# Reshaping a minibinder against a bacterial GIY-YIG nuclease

The target is a GIY-YIG nuclease family protein from bacteria.

Target sequence: MTSGIYQLLIYLPYKVDIEIGKLGRFQFKSGYYVYTGSAMNGLESRITRHKRKQKRLHWHIDYLLEYAEIIDAVTYPTKDRLECAFNNRILLMQNCQIPVKYFGSSDCNCITHLLYFEEKPNIAP

Starting binder: QFSLEERVELYRRLLAELERAMEKSKKRGKGSGPANAKYYAWFLADLAQLERELEEERKREREQ

Modelled complex:
């Protein structure tokens, strides 16, 4: 099993209000989202799970993915804790907006691991 | 939104954080050496491009 960091490029076709677990209820604009996560038990299996329609809701991203579509996924194999570094690379891109604070970021100093763009961003290095 | 100058400074901090993570992992004998070196090179190239963009912006400002 390959562990590491992954980033999901996600498209939300309509504005929608979503209850994100215990974090709260938020309005999400239509457009593009980039989610940064890590997988200690295999990158491929984690991404396959995120793409499934039928699953037990567990992570914050699961609630958004009930309405949004994964249109690309990028992986970075590593045994190191680099999730924040890769997230910050996206955060520093031009036109990046923060839709929800504390989304998926309980284990780091990042304000959020979900980032919004009106236009499709190029997230590959 | 971040200014170009702010993005450069924050990207420098990002590289320093990556360096610290790689060094810590190396000390534990668990590092992903070749992969981490590749990621570091990518982030370094991003910073170099941002630094050039900042210099071009400053040059335009001096020439106004």
């Amino acid at each position: 099993m390959t562990s590491g960091i992954y980033q999901l490029l996600i498209y939300l076709p309509y504005k929608v209000d979503i209850e994100i677990g215990k974090l709260g209820r938020f309005q999400f604009k239509s457009g593009y989202y980039v989610y940064t996560g890590s997988a200690m038990n295999g990158l491929e299996s984690r991404i396959t799970r995120h793409k499934r329609k039928q699953k037990r809701l567990h992570w914050h991203i699961d609630y958004l993915l009930e309405y949004a579509e994964i249109i690309d996924a990028v992986t970075y194999p590593t045994k190191d804790r680099l999730e924040c570094a890769f997230n910050n690379r996206i955060l520093l891109m031009q036109n990046c907006q923060i839709p929800v604070k504390y989304f998926g970021s309980s284990d780091c100093n990042c304000i959020t691991h979900l980032l919004y763009f009106e236009e499709k961003p190029n997230i590959a290095p | 939104q971040f200014s170009l100058e702010e993005r450069v400074e924050l990207y420098r901090r990002l590289l320093a954080e990556l360096e610290r993570a790689m060094e810590k992992s190396k000390k534990r004998g668990k590092g992903s050496g070749p992969a981490n070196a590749k990621y570091y090179a990518w982030f370094l190239a991003d910073l170099a491009q941002l630094e050039r963009e900042l210099e071009e912006e400053r040059k335009r400002e001096r020439e106004q």

Structures and outcomes alike are computed, not measured: each effect reflects how a prediction model rates the interface.

## Aromatic side chains and loop contacts

Round 1 combines F2L, S32Q and F43M, and the modelled interface deteriorates sharply. In the binder's loops, Leu2 loses the contact of Phe2 with target Leu92, while Gln32 gives up target Thr78 and a hydrogen bond to the Lys79 backbone. On helix 2, Met43 still meets target Ala85, Phe86 and Arg89. No single substitution can be blamed, and the starting design remains the template, the best design so far.

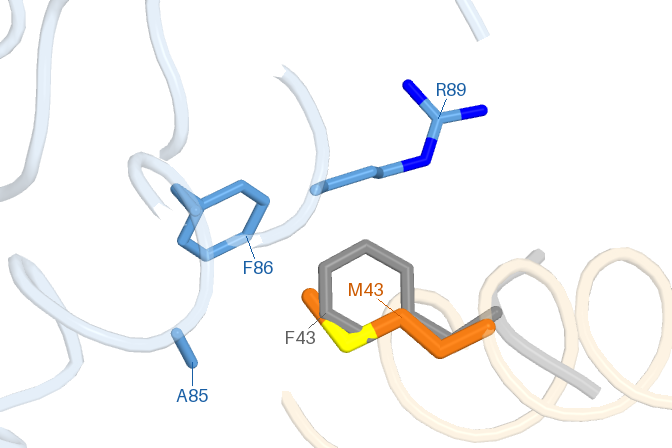
F43M beside target Ala85, Phe86 and Arg89, with the old side chain gray, the new one orange and target residues blue. Dashes in these pictures mark polar contacts in a single prediction; the description keeps to bonds found in a majority of the models.

Round 2 makes Y39I on helix 2 and ranks about level with the template, which stays. Tyrosine lies against target Tyr76, Pro77 and Phe86 and hydrogen-bonds to the Pro77 backbone; isoleucine keeps only Phe86. New contacts along helix 1 may offset the loss.

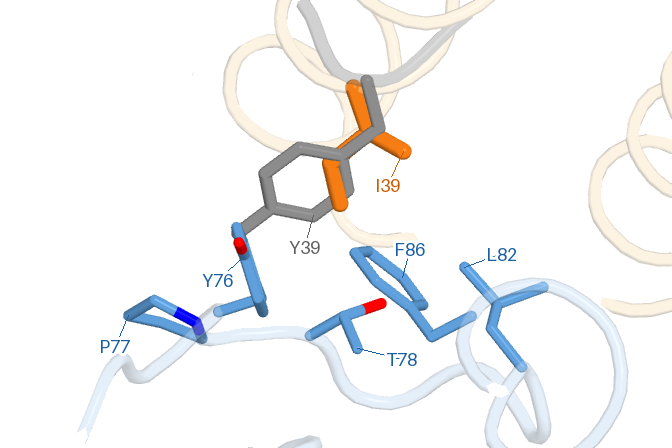
Y39I with target Tyr76, Pro77 and Phe86.

In round 3, Y11F on helix 1 is predicted to be advantageous and enters the template. The ring keeps target Leu92 and adds Arg89, while binder Arg7 and Leu14 pick up target Gln94 and Asn88, respectively. Without its hydroxyl, the ring may settle more easily against leucine and the nonpolar stem of arginine.

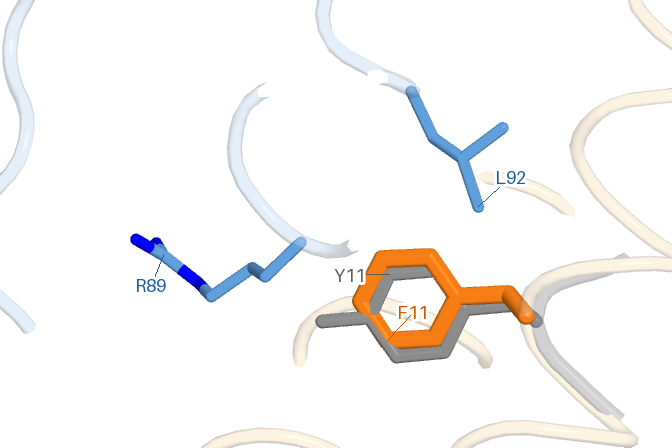
Y11F beside target Arg89 and Leu92.

## Along the target helix

Round 4 tries R7N, which scores far below the template. Binder Arg7 hydrogen-bonds to the backbone of target Leu92 and touches Gln94; asparagine merely rests against Leu92. Binder Phe2 and Leu10 also lose that leucine, suggesting that arginine's long reach secures this end of helix 1.

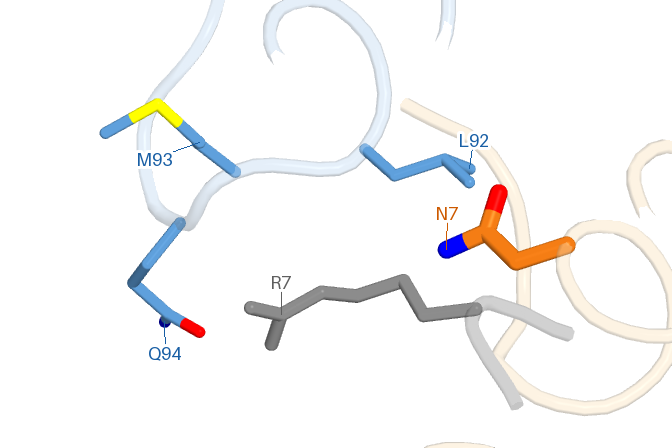
R7N near target Leu92, Met93 and Gln94.

With F43R, round 5 is predicted to bind much more weakly. Binder Phe43 covers target Ala85, Phe86 and Arg89, whereas arginine retains only Arg89 and brings two positive charges together. Lost hydrophobic packing and repulsion probably both contribute.

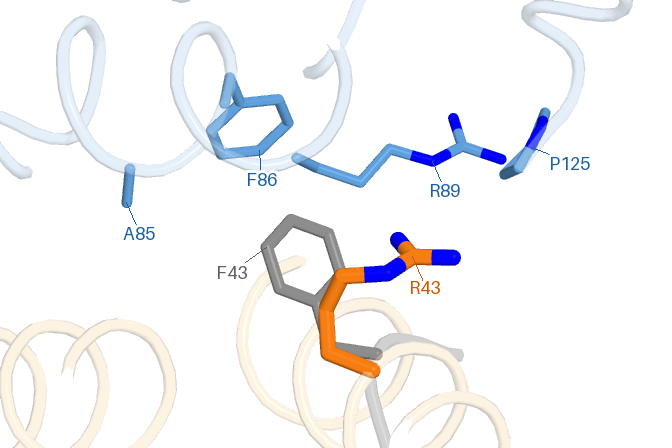
F43R among target Ala85, Phe86, Arg89 and Pro125.

Round 6 puts R7S, L14M and E17W into helix 1 and ranks far lower. Ser7 lacks the hydrogen bond to target Leu92, Met14 keeps target Ala85 but loses Asn88 and Arg89, and Trp17 only grazes target Arg81. The missing arginine echoes round 4, although the three effects cannot be separated.

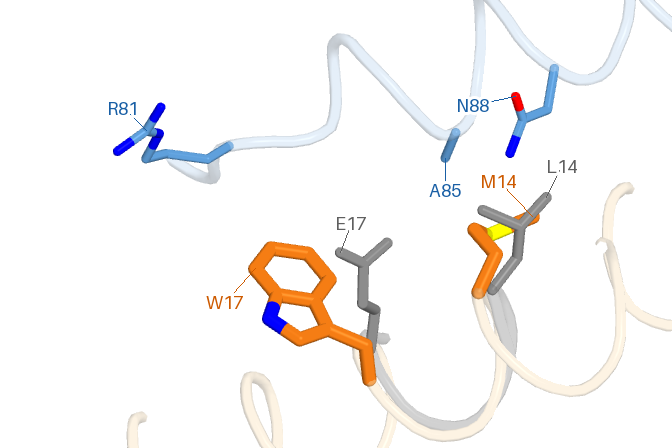
L14M and E17W near target Arg81, Ala85 and Asn88, with the old binder laid onto the new pose.

## Helix 1 and the binder's outer surface

Round 7 introduces A21V, and the modelled interface improves. Alanine scarcely reaches target Asp80 and Leu82, while valine sits against both. Its two extra methyl groups plausibly fill a small gap beside this target loop. Val21 joins the template.

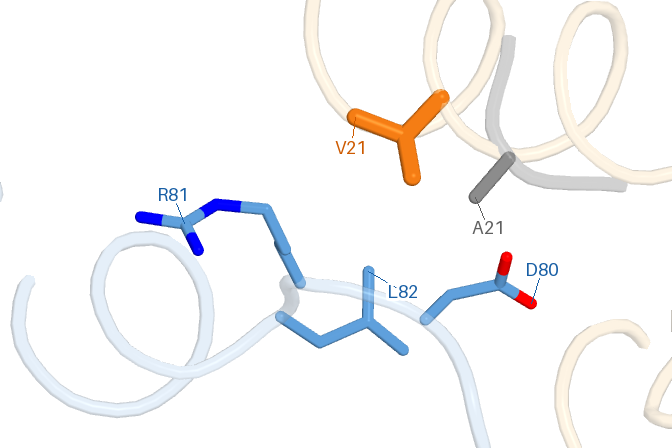
A21V facing target Asp80, Arg81 and Leu82.

E5A, in round 8, leaves the ranking essentially unchanged and is not kept. Neither glutamate nor alanine at this helix 1 position makes a lasting contact with the target, which probably explains why the charge is dispensable.

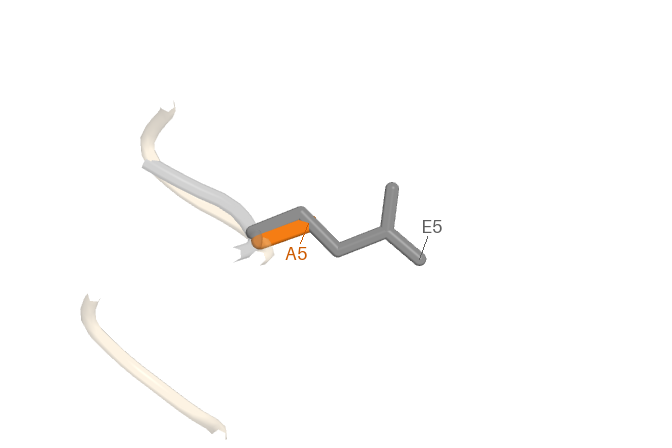
E5A, with no target residue close enough to draw.

Round 9 tests L14V, which is predicted to be tolerated, without a gain. Leucine touches target Ala85, Asn88 and Arg89, and the shorter valine keeps the first two. Reaching Arg89 from here appears optional. The template retains Leu14.

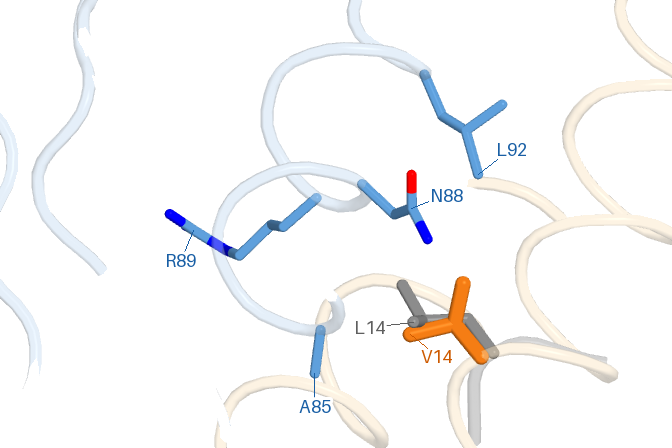
L14V beside target Ala85, Asn88, Arg89 and Leu92.

In round 10, K59R scores about the same as the template and is set aside. This helix 2 substitution preserves the positive charge, and neither side chain engages the target. A contact appears elsewhere, between binder Gln1 and target Asn95, with no evident benefit.

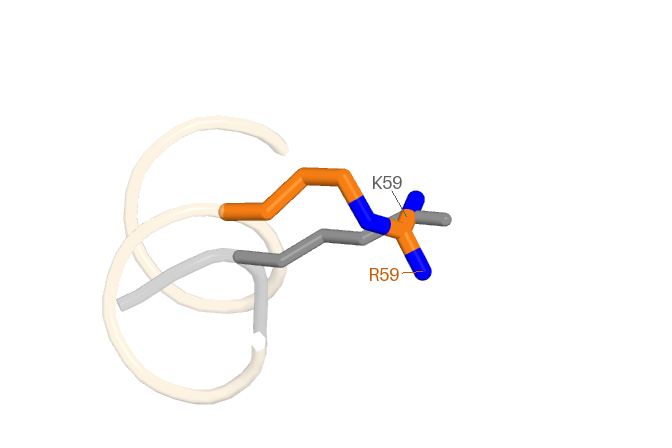
K59R, with no target residue within drawing range.

## The target's Asp80 loop and the neighbouring helix

Round 11 brings together L14V, L18V and K30S, and the design is predicted to bind more tightly. Val14 again keeps target Ala85 and Asn88, and Val18 preserves the contact with target Leu82. In the binder's connecting loop, Lys30 only brushes target Lys79 and Asp80, whereas Ser30 hydrogen-bonds to Asp80. Since L14V alone makes little difference, the gain may come from the other substitutions or from the combination. All three pass into the template.

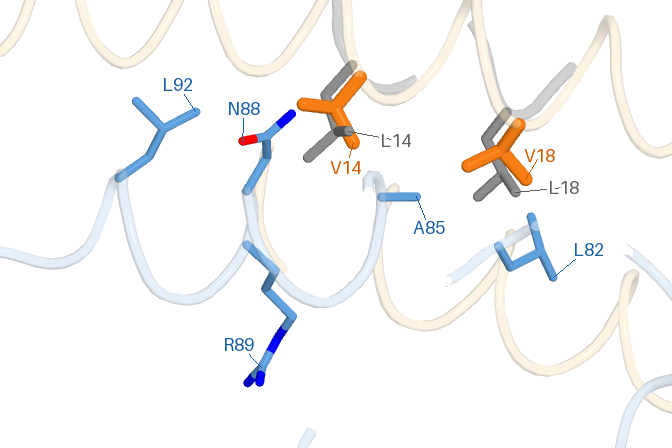
L14V and L18V along target Leu82, Ala85, Asn88 and Arg89.

Round 12 applies R7M, S30Y and F43E, a set predicted to be severely damaging. The binder cannot be placed reliably, so its new contacts are unknown. Methionine cannot reproduce the hydrogen bond of Arg7, tyrosine is much bulkier than Ser30, and glutamate would put a charge on a largely nonpolar patch. Any of these could contribute.

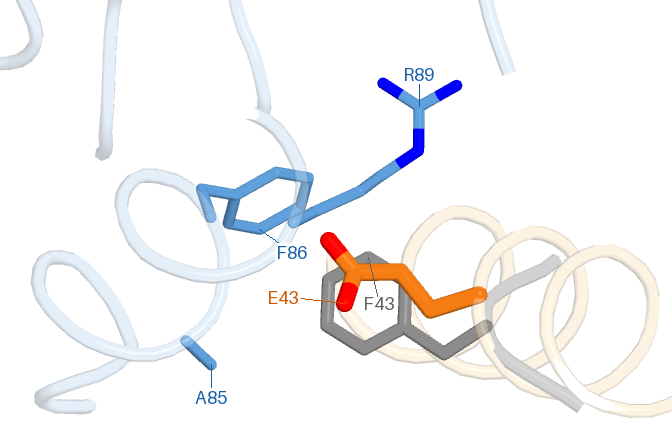
F43E near target Ala85, Phe86 and Arg89, with the variant laid onto the earlier design's pose.

V21F, in round 13, ranks far below the template. The ring keeps target Asp80 and Leu82 and adds Arg81, but binder Ser25 and Ser30 both lose their hydrogen bonds to Asp80. Together with round 7, this suggests a size limit: valine fills the space, while phenylalanine disturbs the polar contacts nearby.

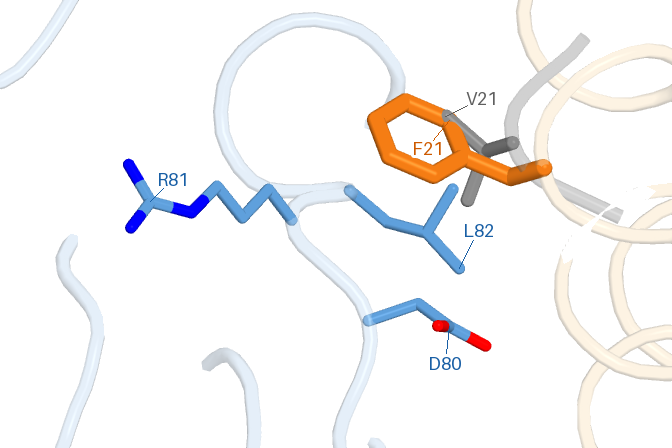
V21F facing target Asp80, Arg81 and Leu82.

Round 14 combines R7L, F11L and F43T; the modelled interface deteriorates greatly. No dependable binding arrangement emerges, so new contacts cannot explain the result. The substitutions remove the arginine that bonds to target Leu92 and both rings that lean on target Arg89.

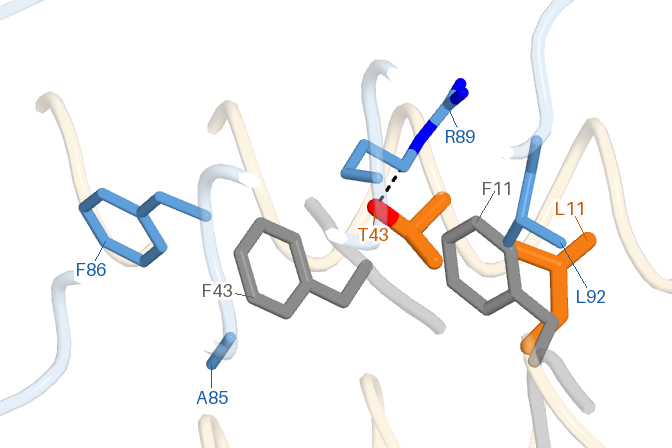
F43T and F11L with target Ala85, Phe86, Arg89 and Leu92.

In round 15, F11R is predicted to weaken binding substantially. Arginine still touches target Leu92 and trades the ring's packing against target Arg89 for a hydrogen bond to that residue's backbone. With phenylalanine ahead of both tyrosine and arginine, the site seems to value a nonpolar surface over hydrogen bonding.

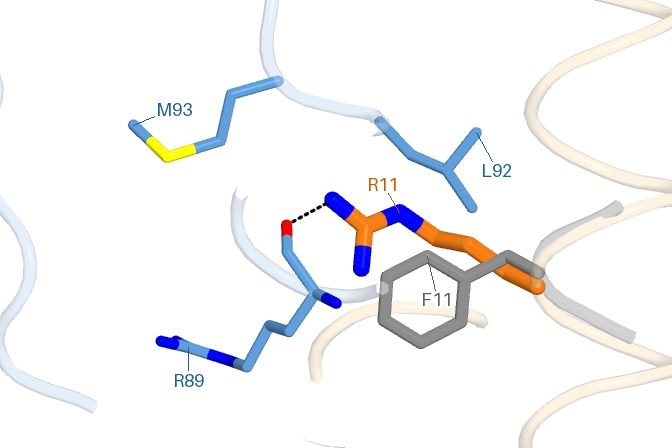
F11R beside target Arg89, Leu92 and Met93.

## Charged positions, helix 2 and the connecting loop

Round 16 makes E9R, and the ranking hardly moves. Neither side chain holds a steady contact with the target, so this helix 1 position appears indifferent even to charge reversal. The template keeps Glu9.

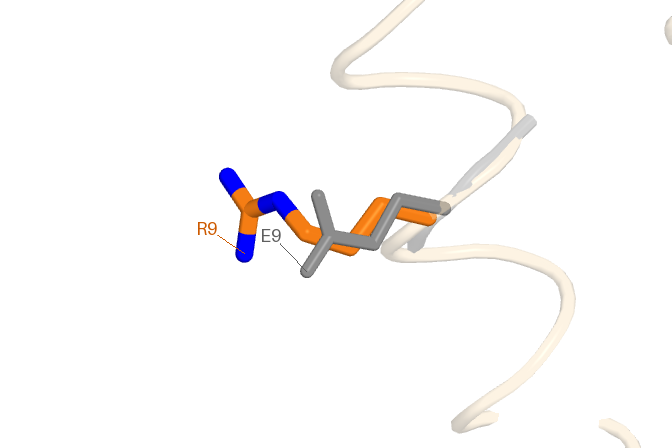
E9R, with no target residue near enough to show.

Round 17 tries R28E, which scores on a par with the template and is not adopted. Binder Arg28 forms a salt bridge with target Asp80, and glutamate loses it without gaining another partner. The bridge seems to add little, perhaps because Asp80 has other polar partners on the binder.

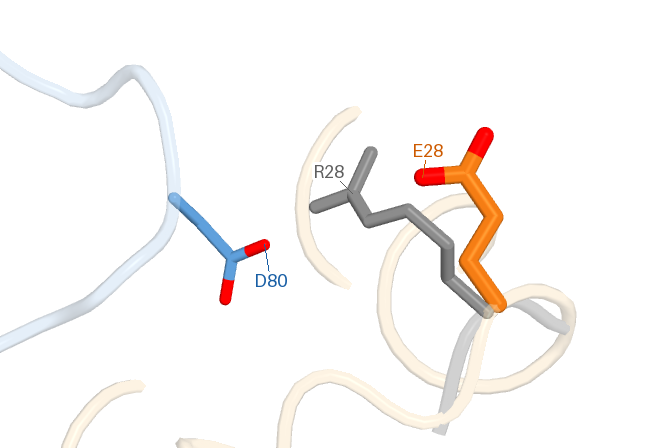
R28E near target Asp80.

With R7A, Y39H and F43H, round 18 ranks far lower. The binder's placement is too uncertain to read contacts from. Alanine removes the reach of Arg7, and the histidines offer smaller, more polar rings where Tyr39 and Phe43 meet target Phe86, but each substitution's share is unknown.

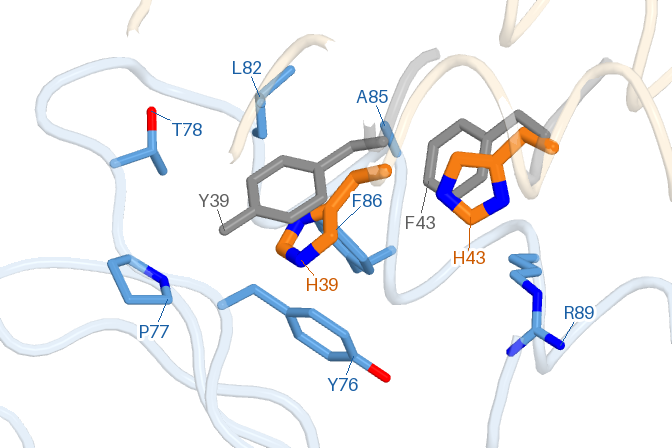
Y39H and F43H near target Tyr76, Pro77, Phe86 and Arg89, with the variant laid onto the earlier design's pose.

S30D, in round 19, is predicted to be tolerated, and the template stays as it is. Aspartate only skims target Lys79, and the hydrogen bonds from binder positions 25 and 30 to target Asp80 disappear. The contacts do not explain the unchanged ranking. They do caution against crediting Ser30 alone for round 11, or blaming round 13 solely on those lost bonds.

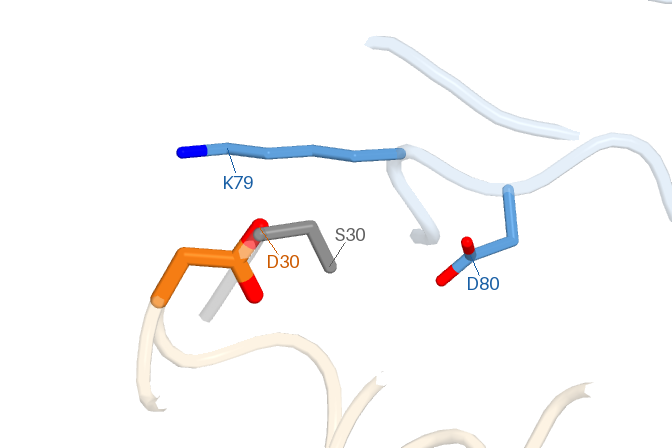
S30D beside target Lys79 and Asp80.

## The interface as a whole

The best design is the template from round 11, which carries Y11F, L14V, L18V, A21V and K30S. It ranks far above the start, and its interface is predicted with confidence.

Final binder: QFSLEERVELFRRVLAEVERVMEKSKKRGSGSGPANAKYYAWFLADLAQLERELEEERKREREQ

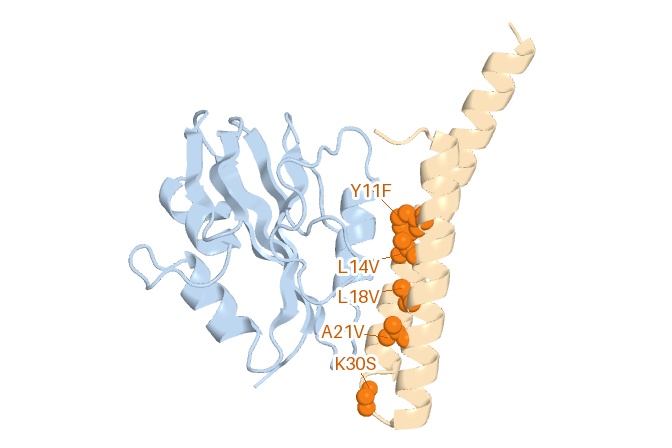
The whole final complex, with the target pale blue, the binder pale orange and side chains that differ from the start as orange spheres.

Along the target helix, the predictions favor arginine at binder position 7, reaching the backbone of target Leu92, and phenylalanine at positions 11 and 43, covering target Ala85, Phe86, Arg89 and Leu92 between them. Position 21 does best with a compact hydrophobic side chain, valine, against target Asp80 and Leu82. Valine also suffices at positions 14 and 18.

Around this core, binder Phe2, Leu10 and Trp42 add nonpolar contacts, Ser25, Ser32 and Asn36 hydrogen-bond to the target loop from Thr78 to Asp80, and binder Asp46 pairs with target Arg89, though none is tested alone. Binder positions 28, 30 and 39 each tolerate a substitution that costs contacts, and positions 5, 9 and 59 appear flexible.

The predictions disfavor shortening Arg7, placing arginine at position 11 or 43 beside target Arg89, and putting a bulky ring at position 21. Overall, they favor a binder with well-fitted nonpolar side chains that keeps the backbone hydrogen bond made by Arg7.